Side-chain changes in a nanobody against a DNA ligase D phosphoesterase domain

The starting design is a nanobody modelled against an acidic face of a DNA ligase D 3'-phosphoesterase domain-containing protein, with CDR2 lying along a target strand and CDR3 reaching a nearby loop. All structures and binding effects here are computed predictions, not experimental measurements.

Target sequence: MDKYRFVVHEHNARRAGLHYDLRLEMDGVLKDWAFRKPLPLEPGVKRYGVQQEDHDLYWLDFEGEIEEGYGAGTMKIWDKGEYEVLERTPDKMVLMFHGSKLKGKYVMLRFKDGWLFFKV

Starting nanobody: EVQLVESGGGLVQPGGSLTLSCAASGSSFSLYDMAWYRQAPGKKRELVAGILSDGTKLFMDSVKGRFTISRDNAKNSVYLQMNSLRAEDTAVYYCAAHRRLPSGYFLYYWGQGTLVTVSS

A model of the two together, with the target as the first chain:
């Protein structure tokens, strides 16, 4: 099973406020979802996130400041590691995470105009 | 295709300053996200600072407050002003250009690098 990289950024953005960006190395880019709350560490919690524009792979290791422009603020790594894709359809992904915080099987499920992310 | 040529590296004492320049050839420079990376002996290449096509500036924590970045789209150039230099800033500095295509792919171009040595 191929492993891919992921990072979760805690983004304290001046305009958008505090949010968490889940970034998955997928199809040669970082697929990106923004969540208003920390990602769930235990079953029973579902987080709603909005998919954002694909990001360059250099964001995988970024920890620092965005001084000007949209998204200005600070960005810290909340979690990082590798993950595996167990199932993928246009509306659903089942993922196995090997991070420091995100560990185990998670589901990403399309819901309304966004996605639900939860541990199973 | 884009060619990138860095200049301005050299030997400087701790606490000193240096300006790196990156001249780009080719068309559509204003569409590229520009960044500076560095690689110290025995270490992996790491991002230092970036200036996106929309003017957004980003800095790794290790250089925040000491380095500034600017671009001049009329001259196809990017500048990294490095102040308060420390021994740990010693590295080969690389200019990079990347652009996201509508297809989702990212184009990457790299310069040859310019050496910065910070030593007493």
């Amino acid at each position: 099973m191929d492993k891919y990289r992921f990072v979760v950024h805690e983004h304290n953005a001046r305009r958008a406020g505090l949010h968490y960006d889940l970034r998955l190395e997928m199809d040669g880019v970082l697929k990106d979802w923004a969540f208003r709350k920390p990602l769930p560490l235990e079953p029973g919690v579902k987080r709603y996130g909005v998919q954002q524009e694909d990001h360059d792979l250099y964001w995988l290791d970024f920890e620092g400041e965005i001084e000007e422009g949209y998204g200005a603020g600070t960005m810290k790594i909340w979690d990082k590691g590798e993950y595996e894709v167990l199932e993928r359809t246009p509306d659903k992904m089942v993922l196995m995470f090997h991070g420091s915080k995100l560990k185990g099987k998670y589901v990403m499920l399309r819901f309304k105009d966004g996605w639900l992310f939860f541990k199973v | 295709e884009v060619q990138l040529v860095e200049s301005g590296g050299g030997l400087v004492q701790p606490g000193g300053s240096l300006t790196l320049s990156c001249a780009a050839s080719g068309s559509s420079f204003s569409l590229y996200d520009m960044a500076w990376y560095r690689q110290a002996p025995g270490k992996k290449r790491e991002l230092v600072a970036g200036i996106l096509s929309d003017g957004t500036k980003l800095f790794m924590d290790s250089v925040k407050g000491r380095f500034t970045i600017s671009r001049d789209n009329a001259k196809n150039s990017v500048y990294l002003q490095m102040n308060s230099l420390r021994a740990e800033d010693t590295a080969v500095y690389y200019c990079a250009a990347h652009r996201r295509l509508p297809s989702g792919y990212f184009l990457y171009y790299w310069g040859q690098g310019t050496l910065v040595t910070v030593s007493s």

Numbering is sequential along each chain and follows no antibody scheme. Binder Lys57, Phe59 and Asp61 form backbone hydrogen bonds with target Glu67, Glu65 and Glu63, while binder Leu58 rests in a hydrophobic patch. In CDR3, His98, Phe106 and Tyr108 gather around target Asp56. Each step mutates the template, the best design so far, and is compared with it.

Step 1 is L58N+F59W+H98G. Binder Leu58 contacts target Tyr58, Trp59, Phe62 and Ile66, Phe59 lies against target Glu67, and His98 hydrogen-bonds to target Asp56. The variant greatly underperforms in silico and cannot be placed reliably. A polar asparagine probably suits the hydrophobic patch poorly, and glycine lacks the hydrogen-bonding ring, but the three effects cannot be separated.

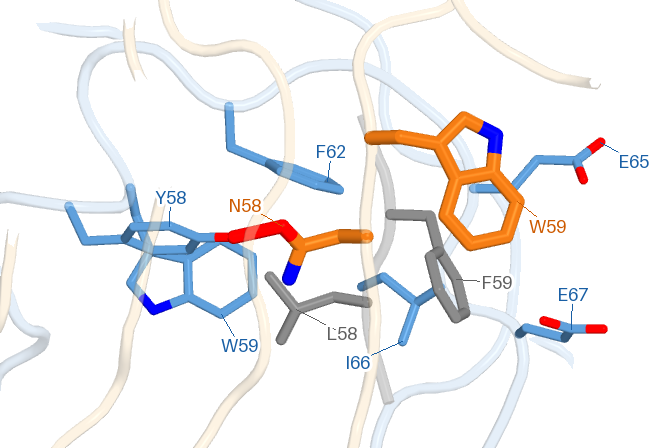
L58N and F59W near target Tyr58, Trp59, Phe62 and Ile66, with old side chains gray, new ones orange and target residues blue. Only one of the repeated predictions is pictured each time, with dashes for its possible hydrogen bonds; some don't hold up in repeat predictions, and the text doesn't count them.

Step 2, T56P+R100Q+Y108L, changes a threonine touching target Glu68, an arginine salt-bridged to target Glu53 and Asp54, and a tyrosine against target Asp56. It is predicted to destabilize the complex severely. No dependable geometry emerges; proline may distort CDR2, and glutamine gives up a charge that complements the surface.

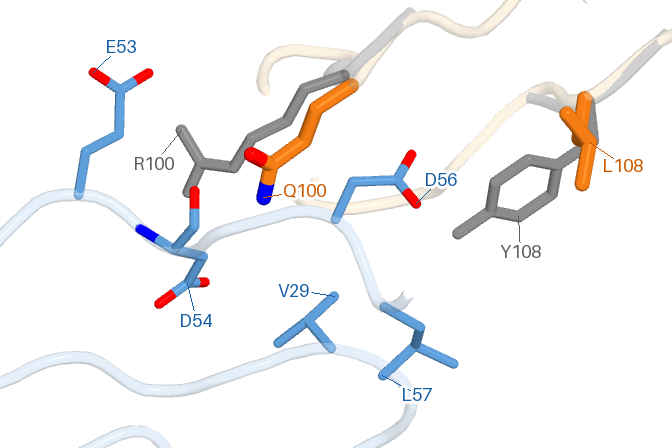
R100Q and Y108L, laid onto the template's pose, near target Glu53, Asp54 and Asp56.

In step 3, F59Y+Y108S alters the rings that meet target Glu67 and Asp56, respectively. The pair is expected to reduce affinity. With the binding mode uncertain, either the added hydroxyl at 59 or the lost ring at 108 could be responsible.

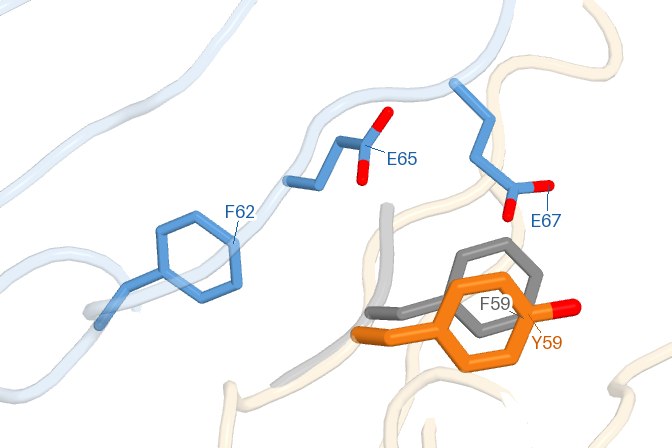
F59Y beside target Phe62, Glu65 and Glu67.

Step 4 makes G55E+F106Y. Binder Gly55 grazes target Glu68, and Phe106 sits against target Val29, His55 and Asp56. By the model, this variant is far less likely to bind, and its position is unresolved. The glutamate may be repelled by its acidic neighbor, and the ring's niche may not accommodate a hydroxyl.

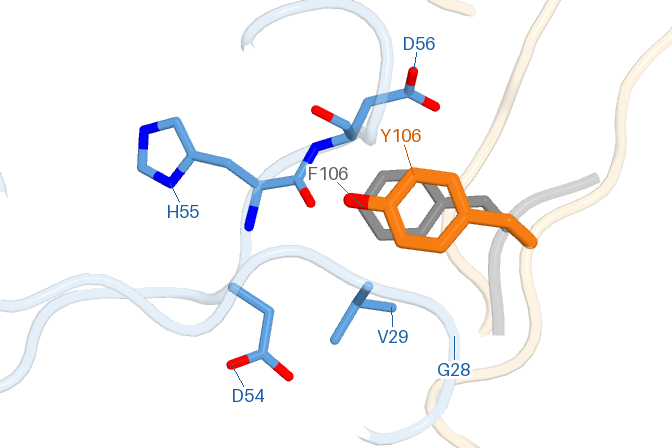
F106Y among target Val29, Asp54, His55 and Asp56.

Step 5 replaces the same two residues through G55R+F106S. Predicted affinity falls sharply, again without a clear pose. Serine removes most of the ring's contact surface. Since both charges at 55 appear in poor variants, glycine's small size or flexibility may matter, although each variant also loses Phe106.

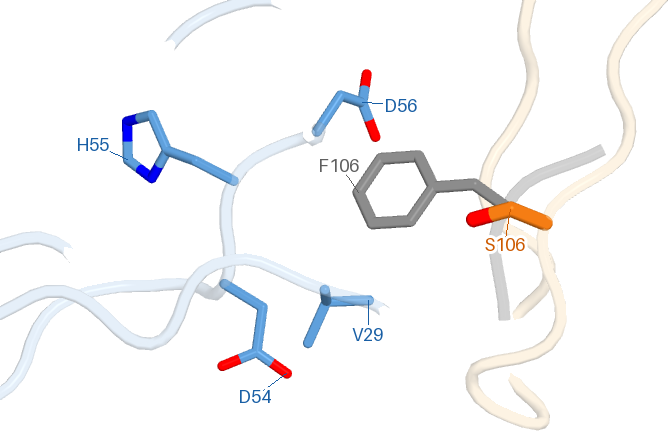
F106S facing target Val29, His55 and Asp56.

Step 6 is F59Y+R100K+Y108S, which repeats step 3 and also changes the arginine paired with target Glu53 and Asp54. It performs about as well as the template in silico and is not carried forward. Binder Tyr59 keeps the earlier contacts, Lys100 bridges only to target Glu53, and Ser108 just reaches target Asp56. Binder Phe106 gains contact with target Asp54, while Met60 loses target Phe62. Only R100K distinguishes this variant from step 3, so lysine appears to offset the other mutations, for reasons the contacts do not reveal.

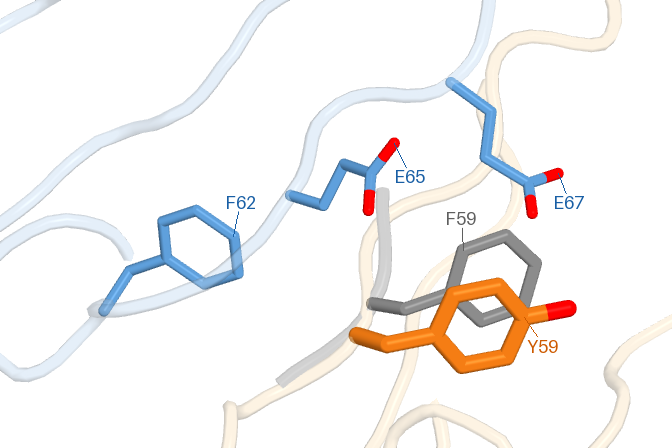
F59Y with target Phe62, Glu65 and Glu67.

Step 7, F59W+R100Q, enlarges the ring on target Glu67 and neutralizes the partner of target Glu53 and Asp54. A large reduction in affinity is expected, and no trustworthy pose results. Tryptophan may be too bulky, the charge may be needed, or both.

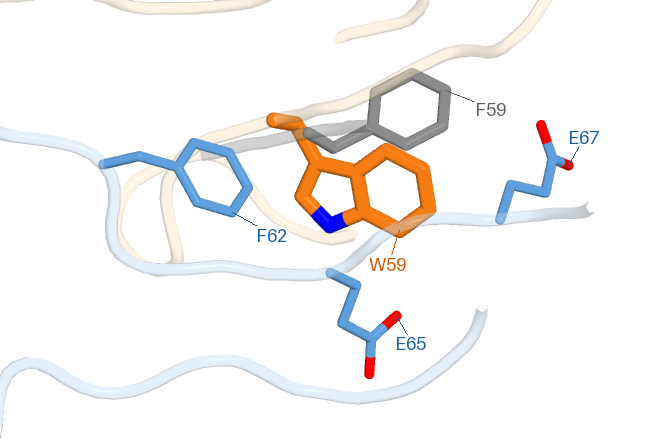
F59W next to target Phe62, Glu65 and Glu67.

Step 8 introduces K57R+R100K+Y105L. Binder Lys57 forms a salt bridge with target Glu68, Arg100 pairs with target Glu53 and Asp54, and Tyr105 has no steady contact. The variant outperforms the starting design in silico and becomes the template. Arg57 keeps the backbone bond and now forms its salt bridge with target Glu67. Lys100 only brushes target Asp54, and Leu105 lightly meets target Asp27, Gly28 and Val29. Retaining both positive charges while adding a small contact may help, but no single mutation can be credited.

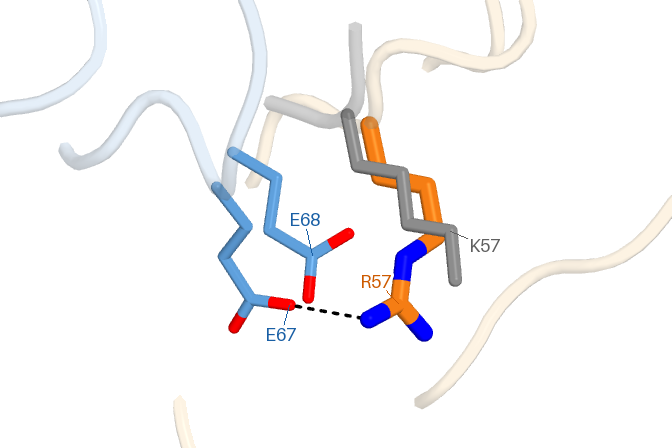
K57R beside target Glu67 and Glu68.

Step 9 applies T56I+R57K+Y108S. Binder Thr56 skims target residues Ile66 to Gly69, Arg57 pairs with target Glu67, and Tyr108 now hydrogen-bonds to target Asp56. These mutations are predicted to destabilize the complex greatly, leaving its arrangement uncertain. Isoleucine may fit badly beside the acidic loop, and lost polar contacts could add to the cost.

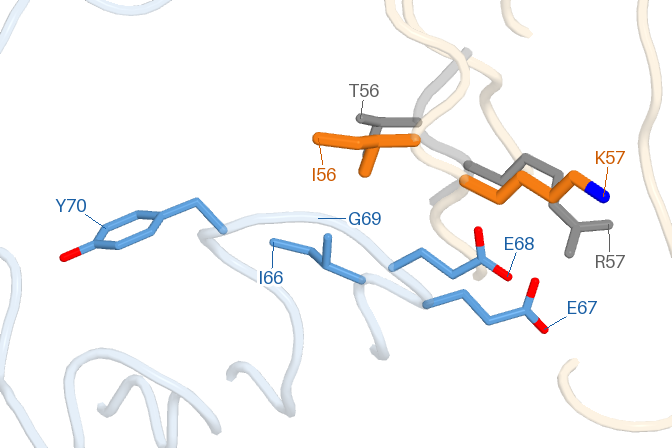
R57K and T56I along target Ile66 to Tyr70.

In step 10, T56S+R57A+F59L trims three side chains around target Glu67. The result is much less likely to bind, by the model, and has no settled pose. Backbone pairing probably needs support from side chains, and here both a salt bridge and an aromatic surface disappear.

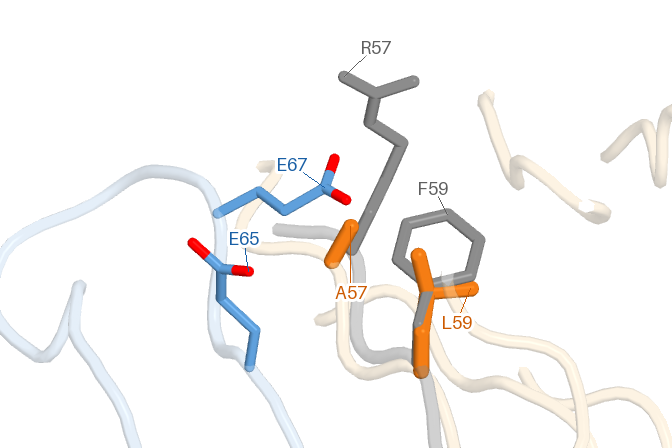
F59L and R57A opposite target Glu65 and Glu67.

Step 11, R57G+Y108R, replaces the partners of target Glu67 and Asp56. It underperforms by a wide margin in silico, with no reliable placement. Glycine may loosen the paired strand as well as removing a charge, and an arginine offered to target Asp56 apparently does not compensate.

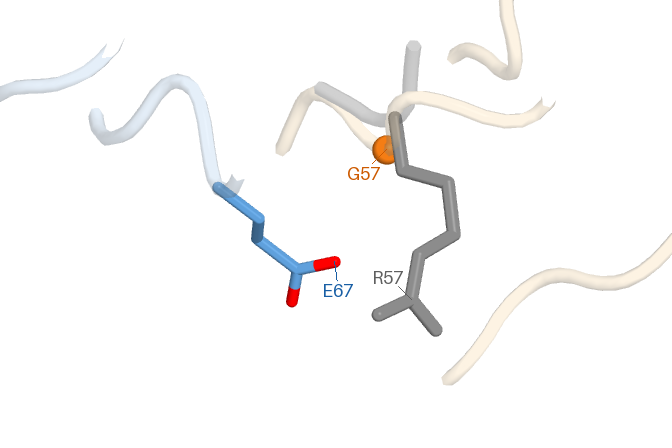
R57G next to target Glu67.

Step 12 is T56Y+L105V+F106Y. Binder Thr56 and Leu105 make glancing contacts near target Glu68 and Gly28, while Phe106 lies against target Val29, His55 and Asp56. The combination is expected to reduce affinity strongly, and its geometry is unclear. F106Y recurs from step 4, suggesting an unwelcome hydroxyl, though crowding at 56 is also plausible.

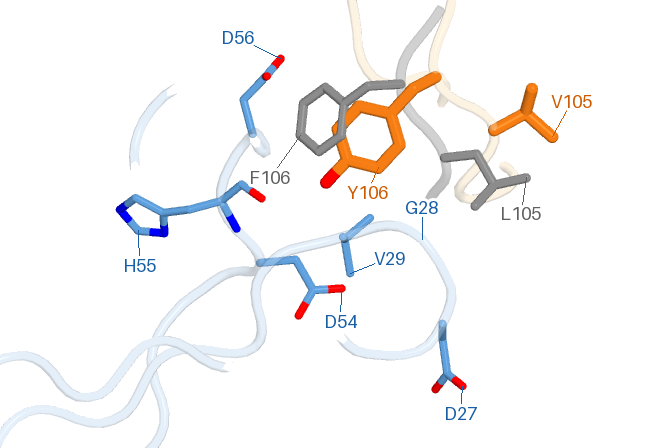
F106Y and L105V, laid onto the template's pose, near target Gly28, Val29 and His55.

Step 13 makes L52V+L58N+H98N. Binder Leu52 brushes target Tyr58, Leu58 contacts target Phe62 and Ile66, and His98 meets target Asp56 and Tyr58. The model finds binding far less likely and gives no firm pose. As in step 1, losing hydrophobic contact at 58 together with the histidine ring is a likely cause.

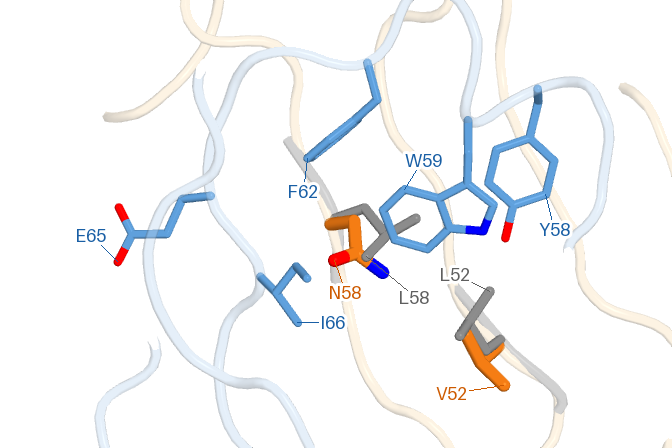
L58N and L52V, laid onto the template's pose, near target Tyr58, Phe62 and Ile66.

Step 14, F59Y+L101G, changes the ring on target Glu67 and a CDR3 leucine with no lasting target contact. It is predicted to stabilize the complex, and both mutations enter the template. Tyr59 makes the same contacts as phenylalanine and Gly101 makes no steady ones, so the contacts do not explain the gain. Glycine might let CDR3 adopt a more comfortable shape.

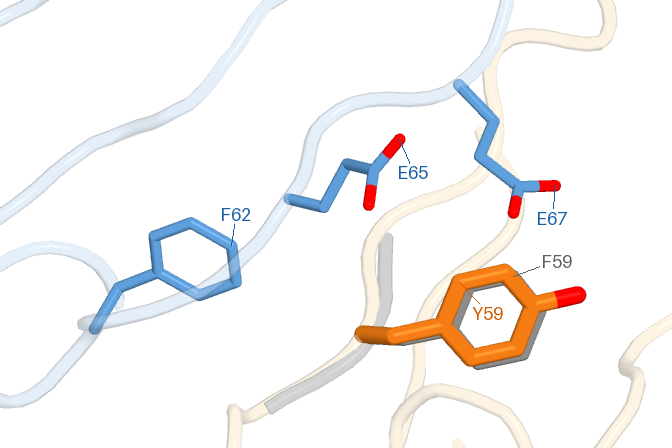
F59Y alongside target Phe62, Glu65 and Glu67.

In step 15, R57Y+F106E replaces the arginine paired with target Glu67 and the ring against target Val29, His55 and Asp56. The variant underperforms heavily in silico and cannot be positioned with confidence. Removing a positive charge and putting a carboxylate near target Asp54 and Asp56 probably works against this acidic surface.

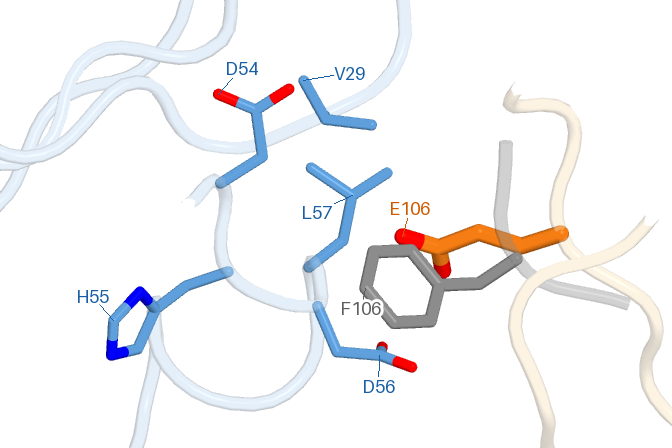
F106E, laid onto the template's pose, near target Val29, Asp54 and Asp56.

Step 16 is R57K+Y59F+Y108A. Binder Arg57 and Tyr59 both contact target Glu67, and Tyr108 hydrogen-bonds to target Asp56. The mutations are expected to enhance affinity greatly, and all are kept. Lys57 and Phe59 preserve the backbone bonds and rest against target Glu67, while Ala108 has no steady contact. The tyrosine's hydrogen bond thus seems dispensable here, although the contacts leave the gain unexplained. Step 9 also combines Lys57 with a small residue at 108, which casts suspicion on its T56I without isolating it.

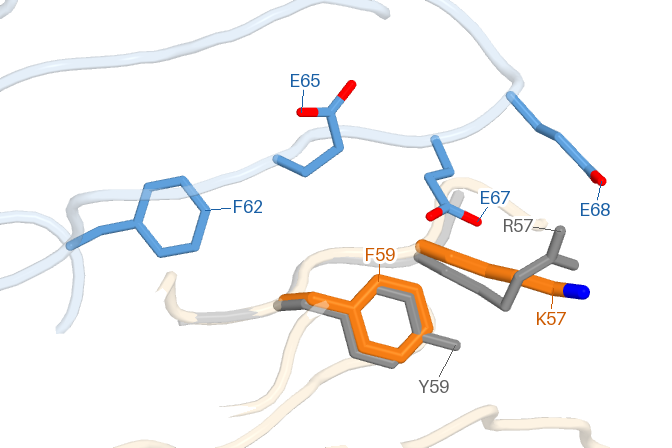
Y59F and R57K near target Glu65, Glu67 and Glu68.

The step 16 variant is the best of the series and far outperforms the starting design in silico. With positions 57 and 59 back to their starting residues, its net mutations are R100K+L101G+Y105L+Y108A, all in CDR3.

Final nanobody: EVQLVESGGGLVQPGGSLTLSCAASGSSFSLYDMAWYRQAPGKKRELVAGILSDGTKLFMDSVKGRFTISRDNAKNSVYLQMNSLRAEDTAVYYCAAHRKGPSGLFLAYWGQGTLVTVSS

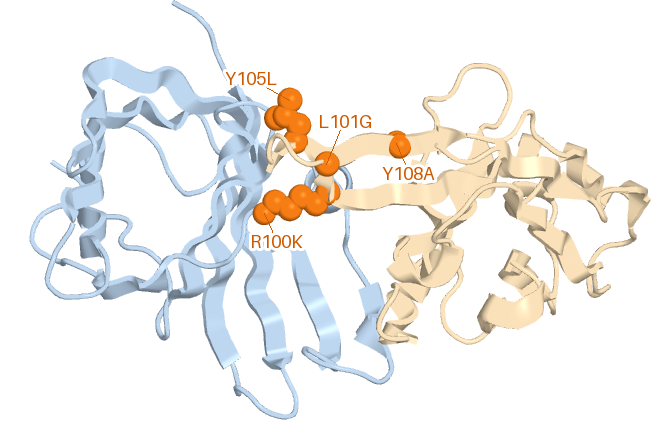
The whole final complex, with the target pale blue, the binder pale orange and side chains that differ from the start as orange spheres.

The predictions favor a binder whose positions 57, 59 and 61 pair by backbone with the target strand from Glu63 to Glu67. They favor lysine or arginine at 57, leucine at 58 against target Trp59, Phe62 and Ile66, and phenylalanine or tyrosine at 59. In the framework, which is not varied, Met60 contacts target Phe62, and Asp61 and Lys64 form salt bridges with target Lys76 and Glu65.

In CDR3, the favored pattern is His98 bonded to target Asp56, Phe106 against target Val29 and Asp54 to Asp56, and Leu105 on target Gly28, accompanied by lysine at 100, glycine at 101 and alanine at 108. The predictions disfavor variants that lose the positive charge at 57 or 100, put asparagine at 58 or tryptophan or leucine at 59, or replace Gly55, Thr56, His98 or Phe106. Because the mutations come in groups, these warnings apply more firmly to the combinations than to any single position.